Side-chain edits in a minibinder against a Companilactobacillus DUF1828 protein

A phenylalanine in a loop, flanked by proline and glutamate, marked the site on the target, a DUF1828 domain-containing protein from Companilactobacillus. Nearby lay a helical surface bearing leucines, lysines and other polar residues.

Target sequence: MTSIANDKKKRESKMDNDSYLTFPFEMGTLKEIKIRKIISGDQISLTDDGKVVRELILAGIGLNQVQECATKFGVDFDNQTLTITTDIDHVKMAKDKILQTMLLLATR

Starting binder sequence: MSKFEKKLKKKIKKAKKAAKTAEGAAAALQKVARLYEELLAAEGVSPKDRIRLRKLALKALFFLRQLYISLYHEEEEEEEEEEQ

Modelled complex:
């Protein structure tokens, strides 16, 4: 029983290079927010894969509102997907920006 | 002050006390947002009440979002220190 929990943590640790960041924040049908972390060379991209945006749209948030908020925080909004790409040394800043975008839209 | 405003202020106060971790702040943020939506849909809420509730709610939600991000960063830094 406890071994299952330990295995889960180890697998998540091994997946840090191309893995998910999980935030305990419910949104529509999502039990938590998952952001995909993609490392390519010296760059990192964080993206909602359109899943958070879809929930926002279903909740009545307009695409213009998403774009305005994304622009405010320096997050790209394209193909109904939120993405931020930066060099790998600025991951903390990128996490902050995409979180602020999603949280502001989700709690307005 | 209306009963709706009093109820929201009480929830905000509890939310701030409960927001000691990132997980707690996220839950607190959602509880305040949920109550705000419920109050706006409640019968007997006047247009003046809606304006007051919106002002109070937006200020509180902004604070809680900033608090959540701050707690998230502190907890992430603690995890990095433990790994080293």
């Amino acid at each position: 029983m406890t071994s299952i929990a330990n295995d889960k943590k180890k697998r998540e640790s091994k997946m840090d290079n191309d893995s998910y960041l999980t935030f305990p924040f419910e949104m529509g049908t999502l039990k938590e927010i998952k952001i995909r972390k993609i490392i390519s060379g010296d760059q990192i991209s964080l993206t909602d894969d359109g899943k958070v945006v879809r929930e926002l749209i279903l909740a009545g948030i307009g695409l213009n509102q998403v774009q305005e908020c994304a622009t405010k925080f320096g997050v790209d909004f394209d193909n109904q997907t939120l993405t931020i790409t930066t060099d790998i040394d600025h991951v903390k800043m990128a996490k902050d920006k995409i979180l602020q975008t999603m949280l502001l839209l989700a709690t307005r | 002050m209306s009963k709706f405003e009093k109820k929201l202020k009480k929830k905000i106060k509890k939310a701030k006390k409960a927001a000691k971790t990132a997980e707690g702040a996220a839950a607190a943020l959602q509880k305040v947002a949920r109550l705000y939506e419920e109050l706006l849909a409640a019968e007997g809420v006047s247009p003046k009440d809606r304006i007051r509730l919106r002002k109070l709610a937006l200020k509180a939600l902004f604070f809680l979002r900033q608090l959540y991000i701050s707690l998230y960063h502190e907890e992430e830094e603690e995890e990095e220190e433990e790994e080293q």

The 84-residue starting binder set its second helix against target Pro24, Phe25 and Glu26, and its third helix along the target stretch from Lys92 to Arg108. All structures and binding outcomes here were computed, with no experimental measurements behind them. Each mutant was made from, and compared with, the best design so far, called the template.

(1) The first mutant had histidine in place of Tyr36, a residue of the binder's second helix with no stable target contact. Predicted affinity increased greatly, and the mutant became the template. The histidine made no lasting contact either, so the contacts did not explain the gain.

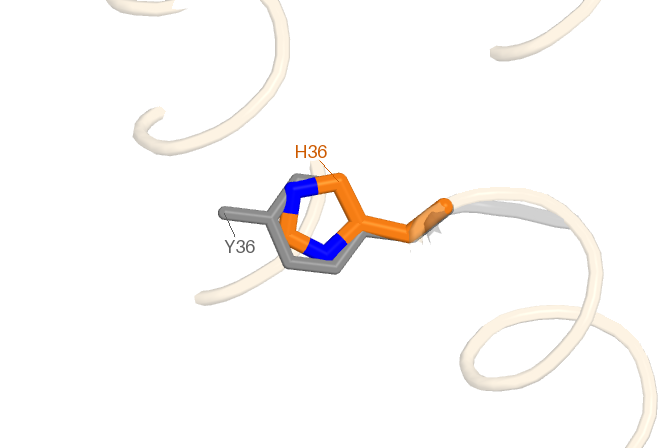
Histidine (orange) in place of Tyr36 (gray), with the old binder overlaid on the new pose and no target residue (otherwise blue) near enough to draw. These views use one predicted model apiece and draw its polar contacts as dashes; the text counts only contacts that most of the models share.

(2) Threonine was put in place of Ala26, which rested against target Phe25 from the second helix. The predicted effect was strongly negative. The binder could no longer be placed with confidence, suggesting that the larger, branched side chain did not fit against the loop.

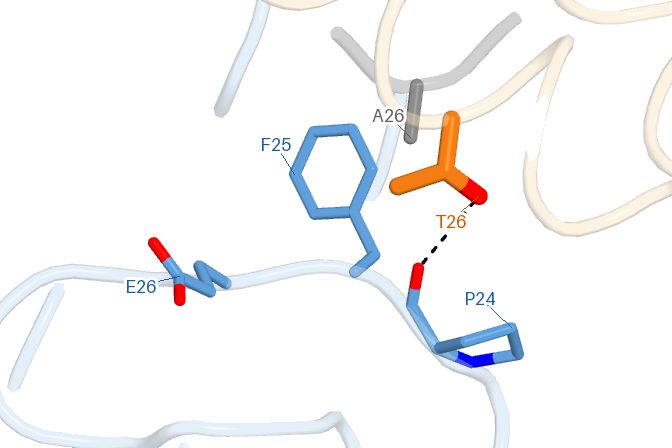
Threonine in place of Ala26, with target Pro24, Phe25 and Glu26.

(3) Valine in place of Ala26 changed the same contact with target Phe25. This mutant was far inferior by the score and also lacked a reliable pose. Valine resembles threonine in shape but is nonpolar, so bulk or branching was a likelier problem than polarity.

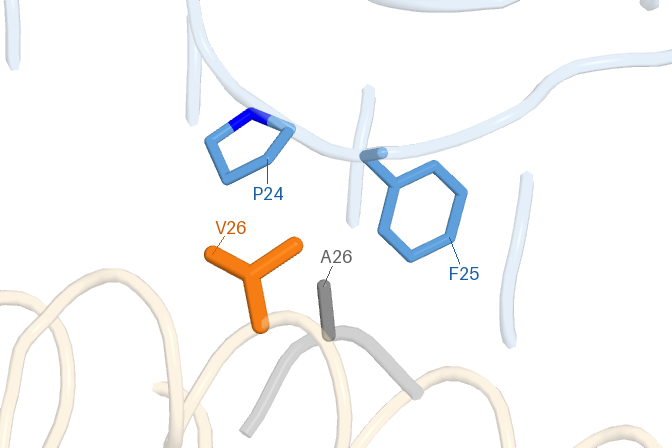
Valine in place of Ala26, with target Pro24 and Phe25.

(4) Methionine went in place of Lys11, a first-helix residue without a persistent target contact. Predicted affinity decreased. The methionine found no partner, although binder Tyr72 and Glu76 gained packing against target Leu99 and Lys95, respectively. These contacts did not account for the loss.

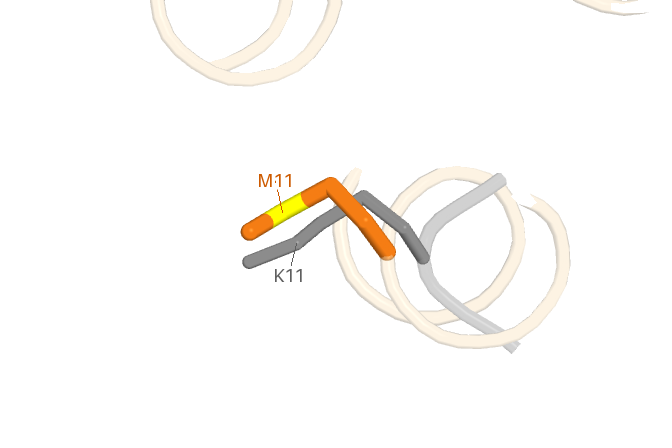
Methionine in place of Lys11, with no target residue near enough to draw.

(5) This mutant combined lysine in place of Glu23 with tyrosine in place of Leu29, both in the second helix. The glutamate had touched target Pro24, and the leucine target Phe25 and Thr107. The pair was predicted to boost binding and was carried forward. In a shifted pose, the lysine had no steady partner and the tyrosine lay against Phe25. Binder Arg65 gained packing with target Gln100 but lost Leu104 and its hydrogen bond to Thr107. Binder Tyr68 left target Leu103, while binder Glu80 formed a salt bridge with target Lys92. Aromatic packing or the new charge pair may have helped, but neither edit was tested alone.

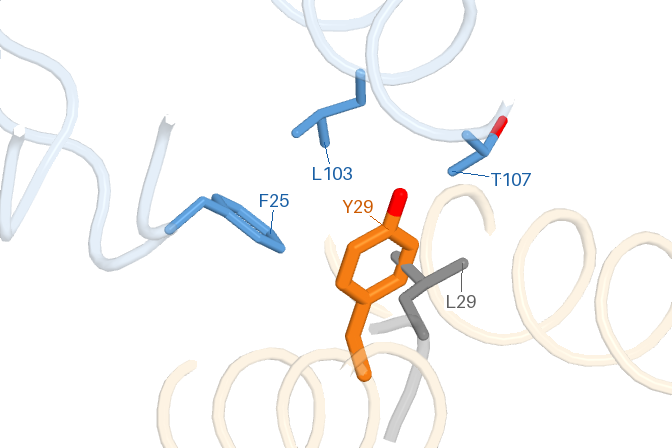
Tyrosine in place of Leu29, with target Phe25, Leu103 and Thr107.

(6) Tryptophan was introduced in place of Tyr68, a third-helix residue nestled among target Phe23, Pro24, Phe25 and Leu99. By the model, the mutant was much less likely to bind. No dependable pose emerged, probably because the larger ring system did not fit this hydrophobic cluster.

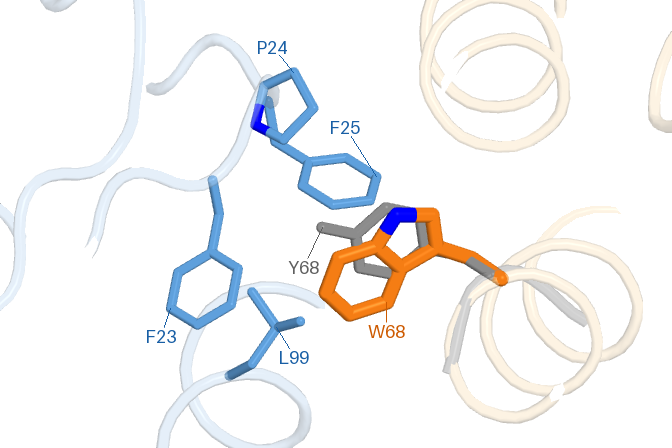
Tryptophan in place of Tyr68, overlaid on the earlier pose, with target Phe23, Pro24, Phe25 and Leu99.

(7) Serine stood in place of Glu76, which formed a salt bridge from the third helix to target Lys95. Predicted affinity decreased sharply. The serine made no stable contact and was probably too short to reach the target's lysines.

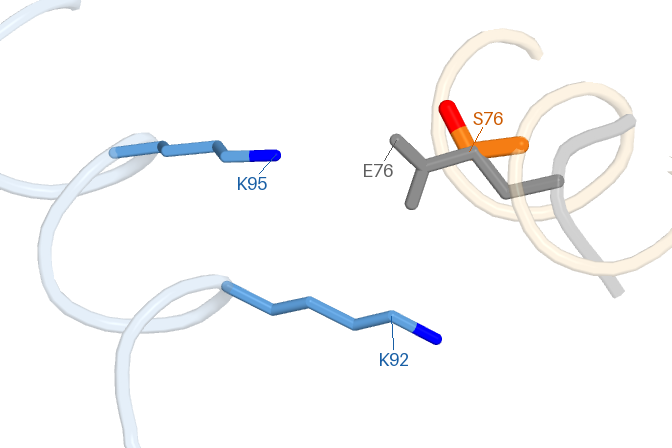
Serine in place of Glu76, with target Lys92 and Lys95.

(8) Glutamate in place of Arg34, in the second helix, was paired with phenylalanine in place of Leu61, in the third. The arginine had formed a salt bridge with target Glu26, and the leucine had touched target Thr107. The edits were predicted to diminish binding greatly. The phenylalanine still met Thr107, now joined by binder Tyr29, but the new glutamate sat near the like charge of Glu26. Repulsion was a plausible cause, although the edits were not separated.

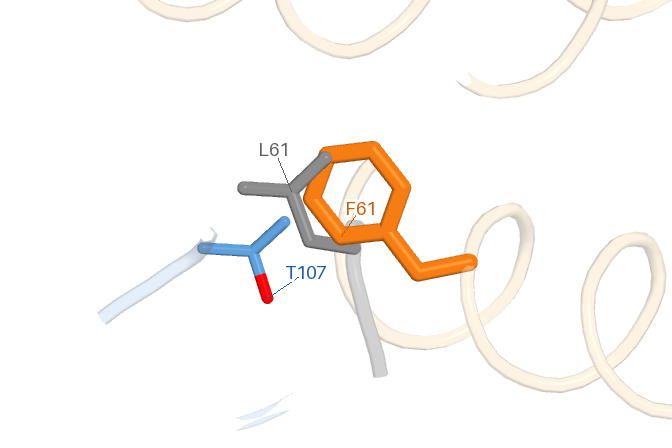
Phenylalanine in place of Leu61, with target Thr107.

(9) The next edit was glutamine in place of Tyr29, whose ring lay against target Phe25. The mutant was far inferior by the score, and its placement was uncertain. Both leucine and tyrosine had packed here, suggesting that Phe25 needed more nonpolar surface than glutamine offered.

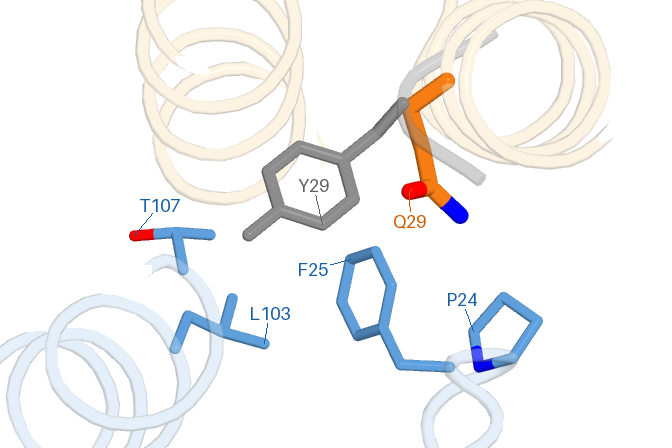
Glutamine in place of Tyr29, with target Pro24, Phe25, Leu103 and Thr107.

(10) The third helix received arginine in place of Leu58, which grazed target Thr107, and alanine in place of Arg65, which lay across target Gln100 and Leu103. The predicted effect was strongly negative. The new arginine packed against target Arg108 and hydrogen-bonded to its backbone, while the alanine reached only Leu103. Binder Tyr72 gained packing with target Lys95, and binder His73 lost it with target Asp96. Shortening residue 65 may have cost more than the new contacts returned, but either edit could have contributed.

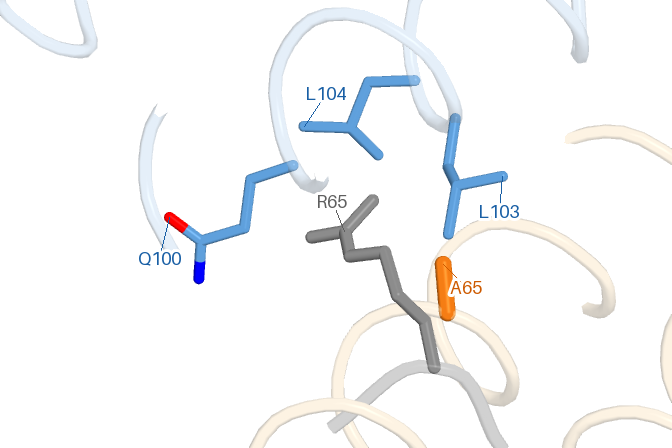
Alanine in place of Arg65, with target Gln100, Leu103 and Leu104.

(11) Glutamate was put in place of Gln30, a second-helix residue touching target Phe25 and Glu26. This mutant was much less likely to bind, by the model, which found no convincing pose. As the shape hardly changed, a negative charge beside Glu26 was the probable cause.

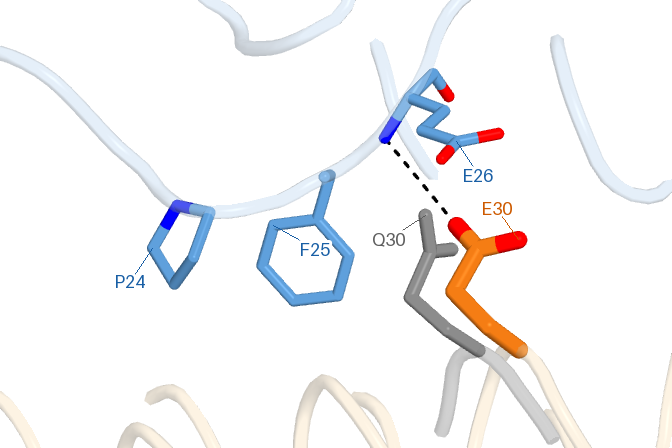
Glutamate in place of Gln30, with target Pro24, Phe25 and Glu26.

(12) Lysine went in place of Arg65, the residue lying across target Gln100 and Leu103. Predicted affinity decreased steeply. The lysine kept both contacts and added a hydrogen bond to Gln100, so the contacts offered no explanation. Arginine's broad, flat guanidinium group may have supplied something beyond positive charge.

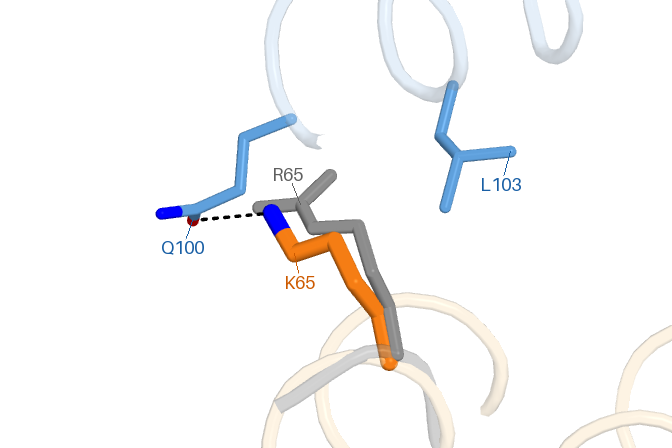
Lysine in place of Arg65, with the old binder overlaid on the new pose beside target Gln100 and Leu103.

(13) Glutamine was tried in place of Tyr72, a third-helix residue that only brushed target Lys95. The mutant was superior by the score and became the template. The glutamine made marginal contact with target Phe23, Lys95 and Asp96. A smaller, flexible polar side chain may have suited this partly charged patch.

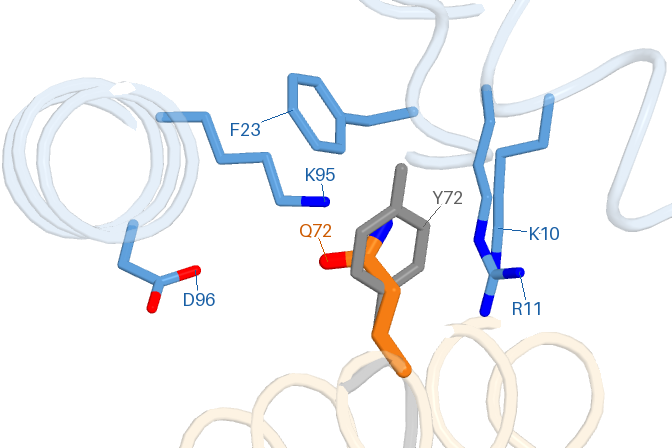
Glutamine in place of Tyr72, with the old binder overlaid on the new pose and target Lys10, Arg11, Phe23, Lys95 and Asp96 drawn.

(14) Asparagine in place of Gln30 was combined with leucine in place of Glu76. The glutamine had touched target Phe25 and Glu26, and the glutamate had paired with target Lys95. Together they were predicted to boost binding, and both entered the template. The asparagine kept the packing and added hydrogen bonds to the backbone of target Pro24 and Glu26. The leucine only skimmed target Lys92 and Lys95. Binder Gln72 now hydrogen-bonded to that Lys95, and binder Tyr29 reached target Leu103. These gains may have offset the lost salt bridge, which the serine mutant had left uncompensated, but neither edit could be credited alone.

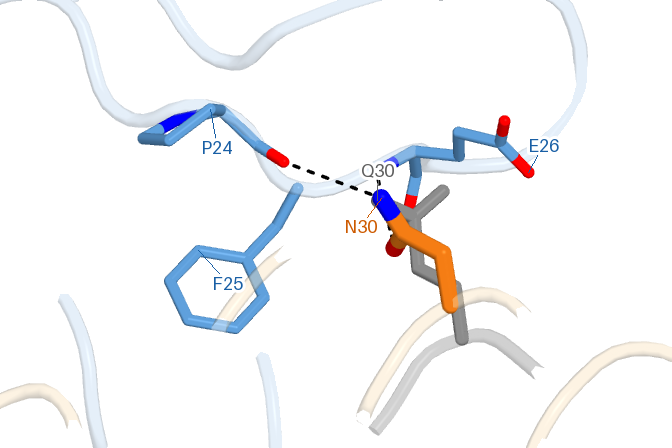
Asparagine in place of Gln30, with target Pro24, Phe25 and Glu26.

(15) This mutant carried leucine in place of Glu37, in the second helix, and alanine in place of Glu79, in the third. Neither glutamate had a steady target contact. The predicted effect was neutral, and the template was retained. The new residues likewise stayed free of the target.

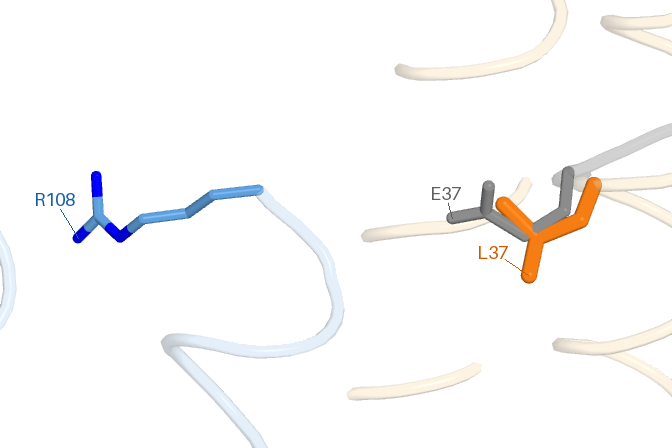
Leucine in place of Glu37, with target Arg108.

(16) Proline in place of Leu40, in the second helix, accompanied lysine in place of Leu67, in the third. Neither leucine consistently touched the target. Predicted affinity was essentially unchanged, and the edits were not kept. Neither new residue engaged the target, although binder His36 met target Thr107 and binder Arg65 hydrogen-bonded to target Gln100.

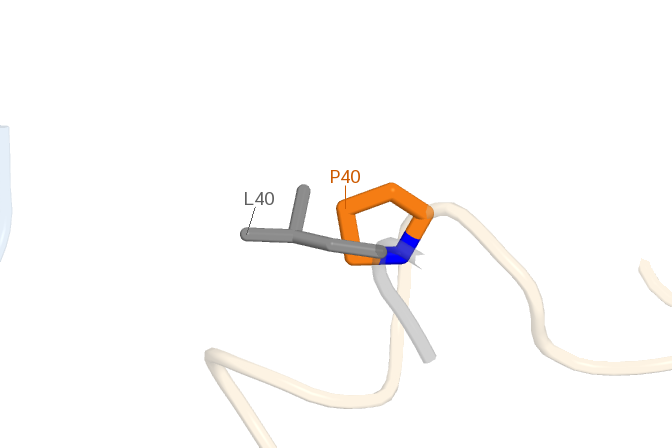
Proline in place of Leu40, with no target residue within drawing range.

(17) Proline in place of Leu40 was then paired with aspartate in place of Phe62, in the third helix. Both old residues lacked stable target contacts. The mutant was about level by the score, so the template stood. The new residues found no partners, the two contacts gained in the previous mutant recurred, and binder Arg65 also touched target Leu104. Additional contacts again brought no predicted gain.

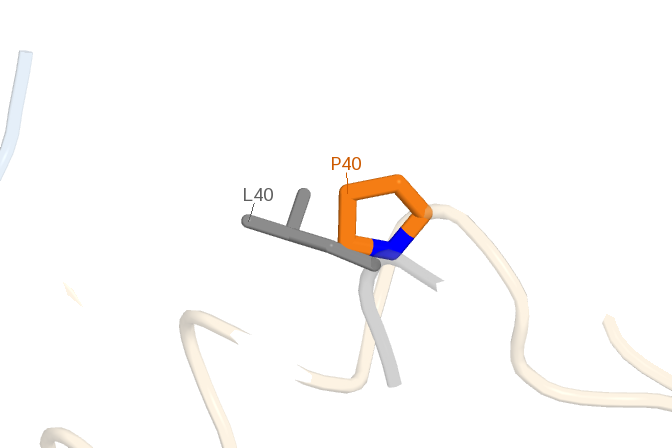
Proline in place of Leu40 in this mutant, again with no target residue close enough to show.

Mutant 14 was the best design overall, with a confidently modelled interface and a predicted affinity far above that of the start. It carried the new residues Lys23, Tyr29, Asn30, His36, Gln72 and Leu76.

Final binder sequence: MSKFEKKLKKKIKKAKKAAKTAKGAAAAYNKVARLHEELLAAEGVSPKDRIRLRKLALKALFFLRQLYISLQHEELEEEEEEEQ

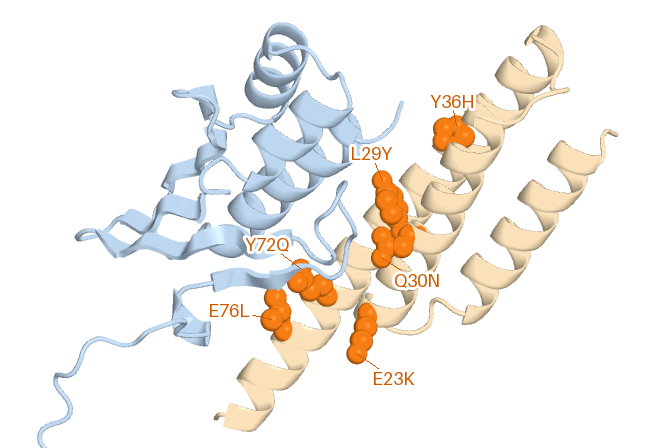
The final complex, with the target pale blue, the binder pale orange and the side chains that differ from the start as orange spheres.

At the target's Pro24 to Glu26 loop, the predictions favored a small alanine at binder position 26, nonpolar surface at 29, a neutral amide at 30, and tyrosine rather than tryptophan at 68. In the final model, binder Tyr29 also hydrogen-bonded to target Thr107, and binder Arg34 paired with target Glu26. Along the target's helical surface, they favored arginine at binder position 65, over target Gln100 and Leu103, and glutamine at 72, beside target Lys95. Binder Arg54, Leu58, Ile69, His73 and Glu80 completed the interface, meeting target Arg108, Thr107, Gln100, Asp96 and Lys92, respectively. Histidine was strongly preferred to tyrosine at 36, for no evident reason in the contacts. The predictions disfavored branched residues at binder position 26, glutamine at 29, negative charge near target Glu26, lysine at 65, and removal of target Lys95's partner without a replacement.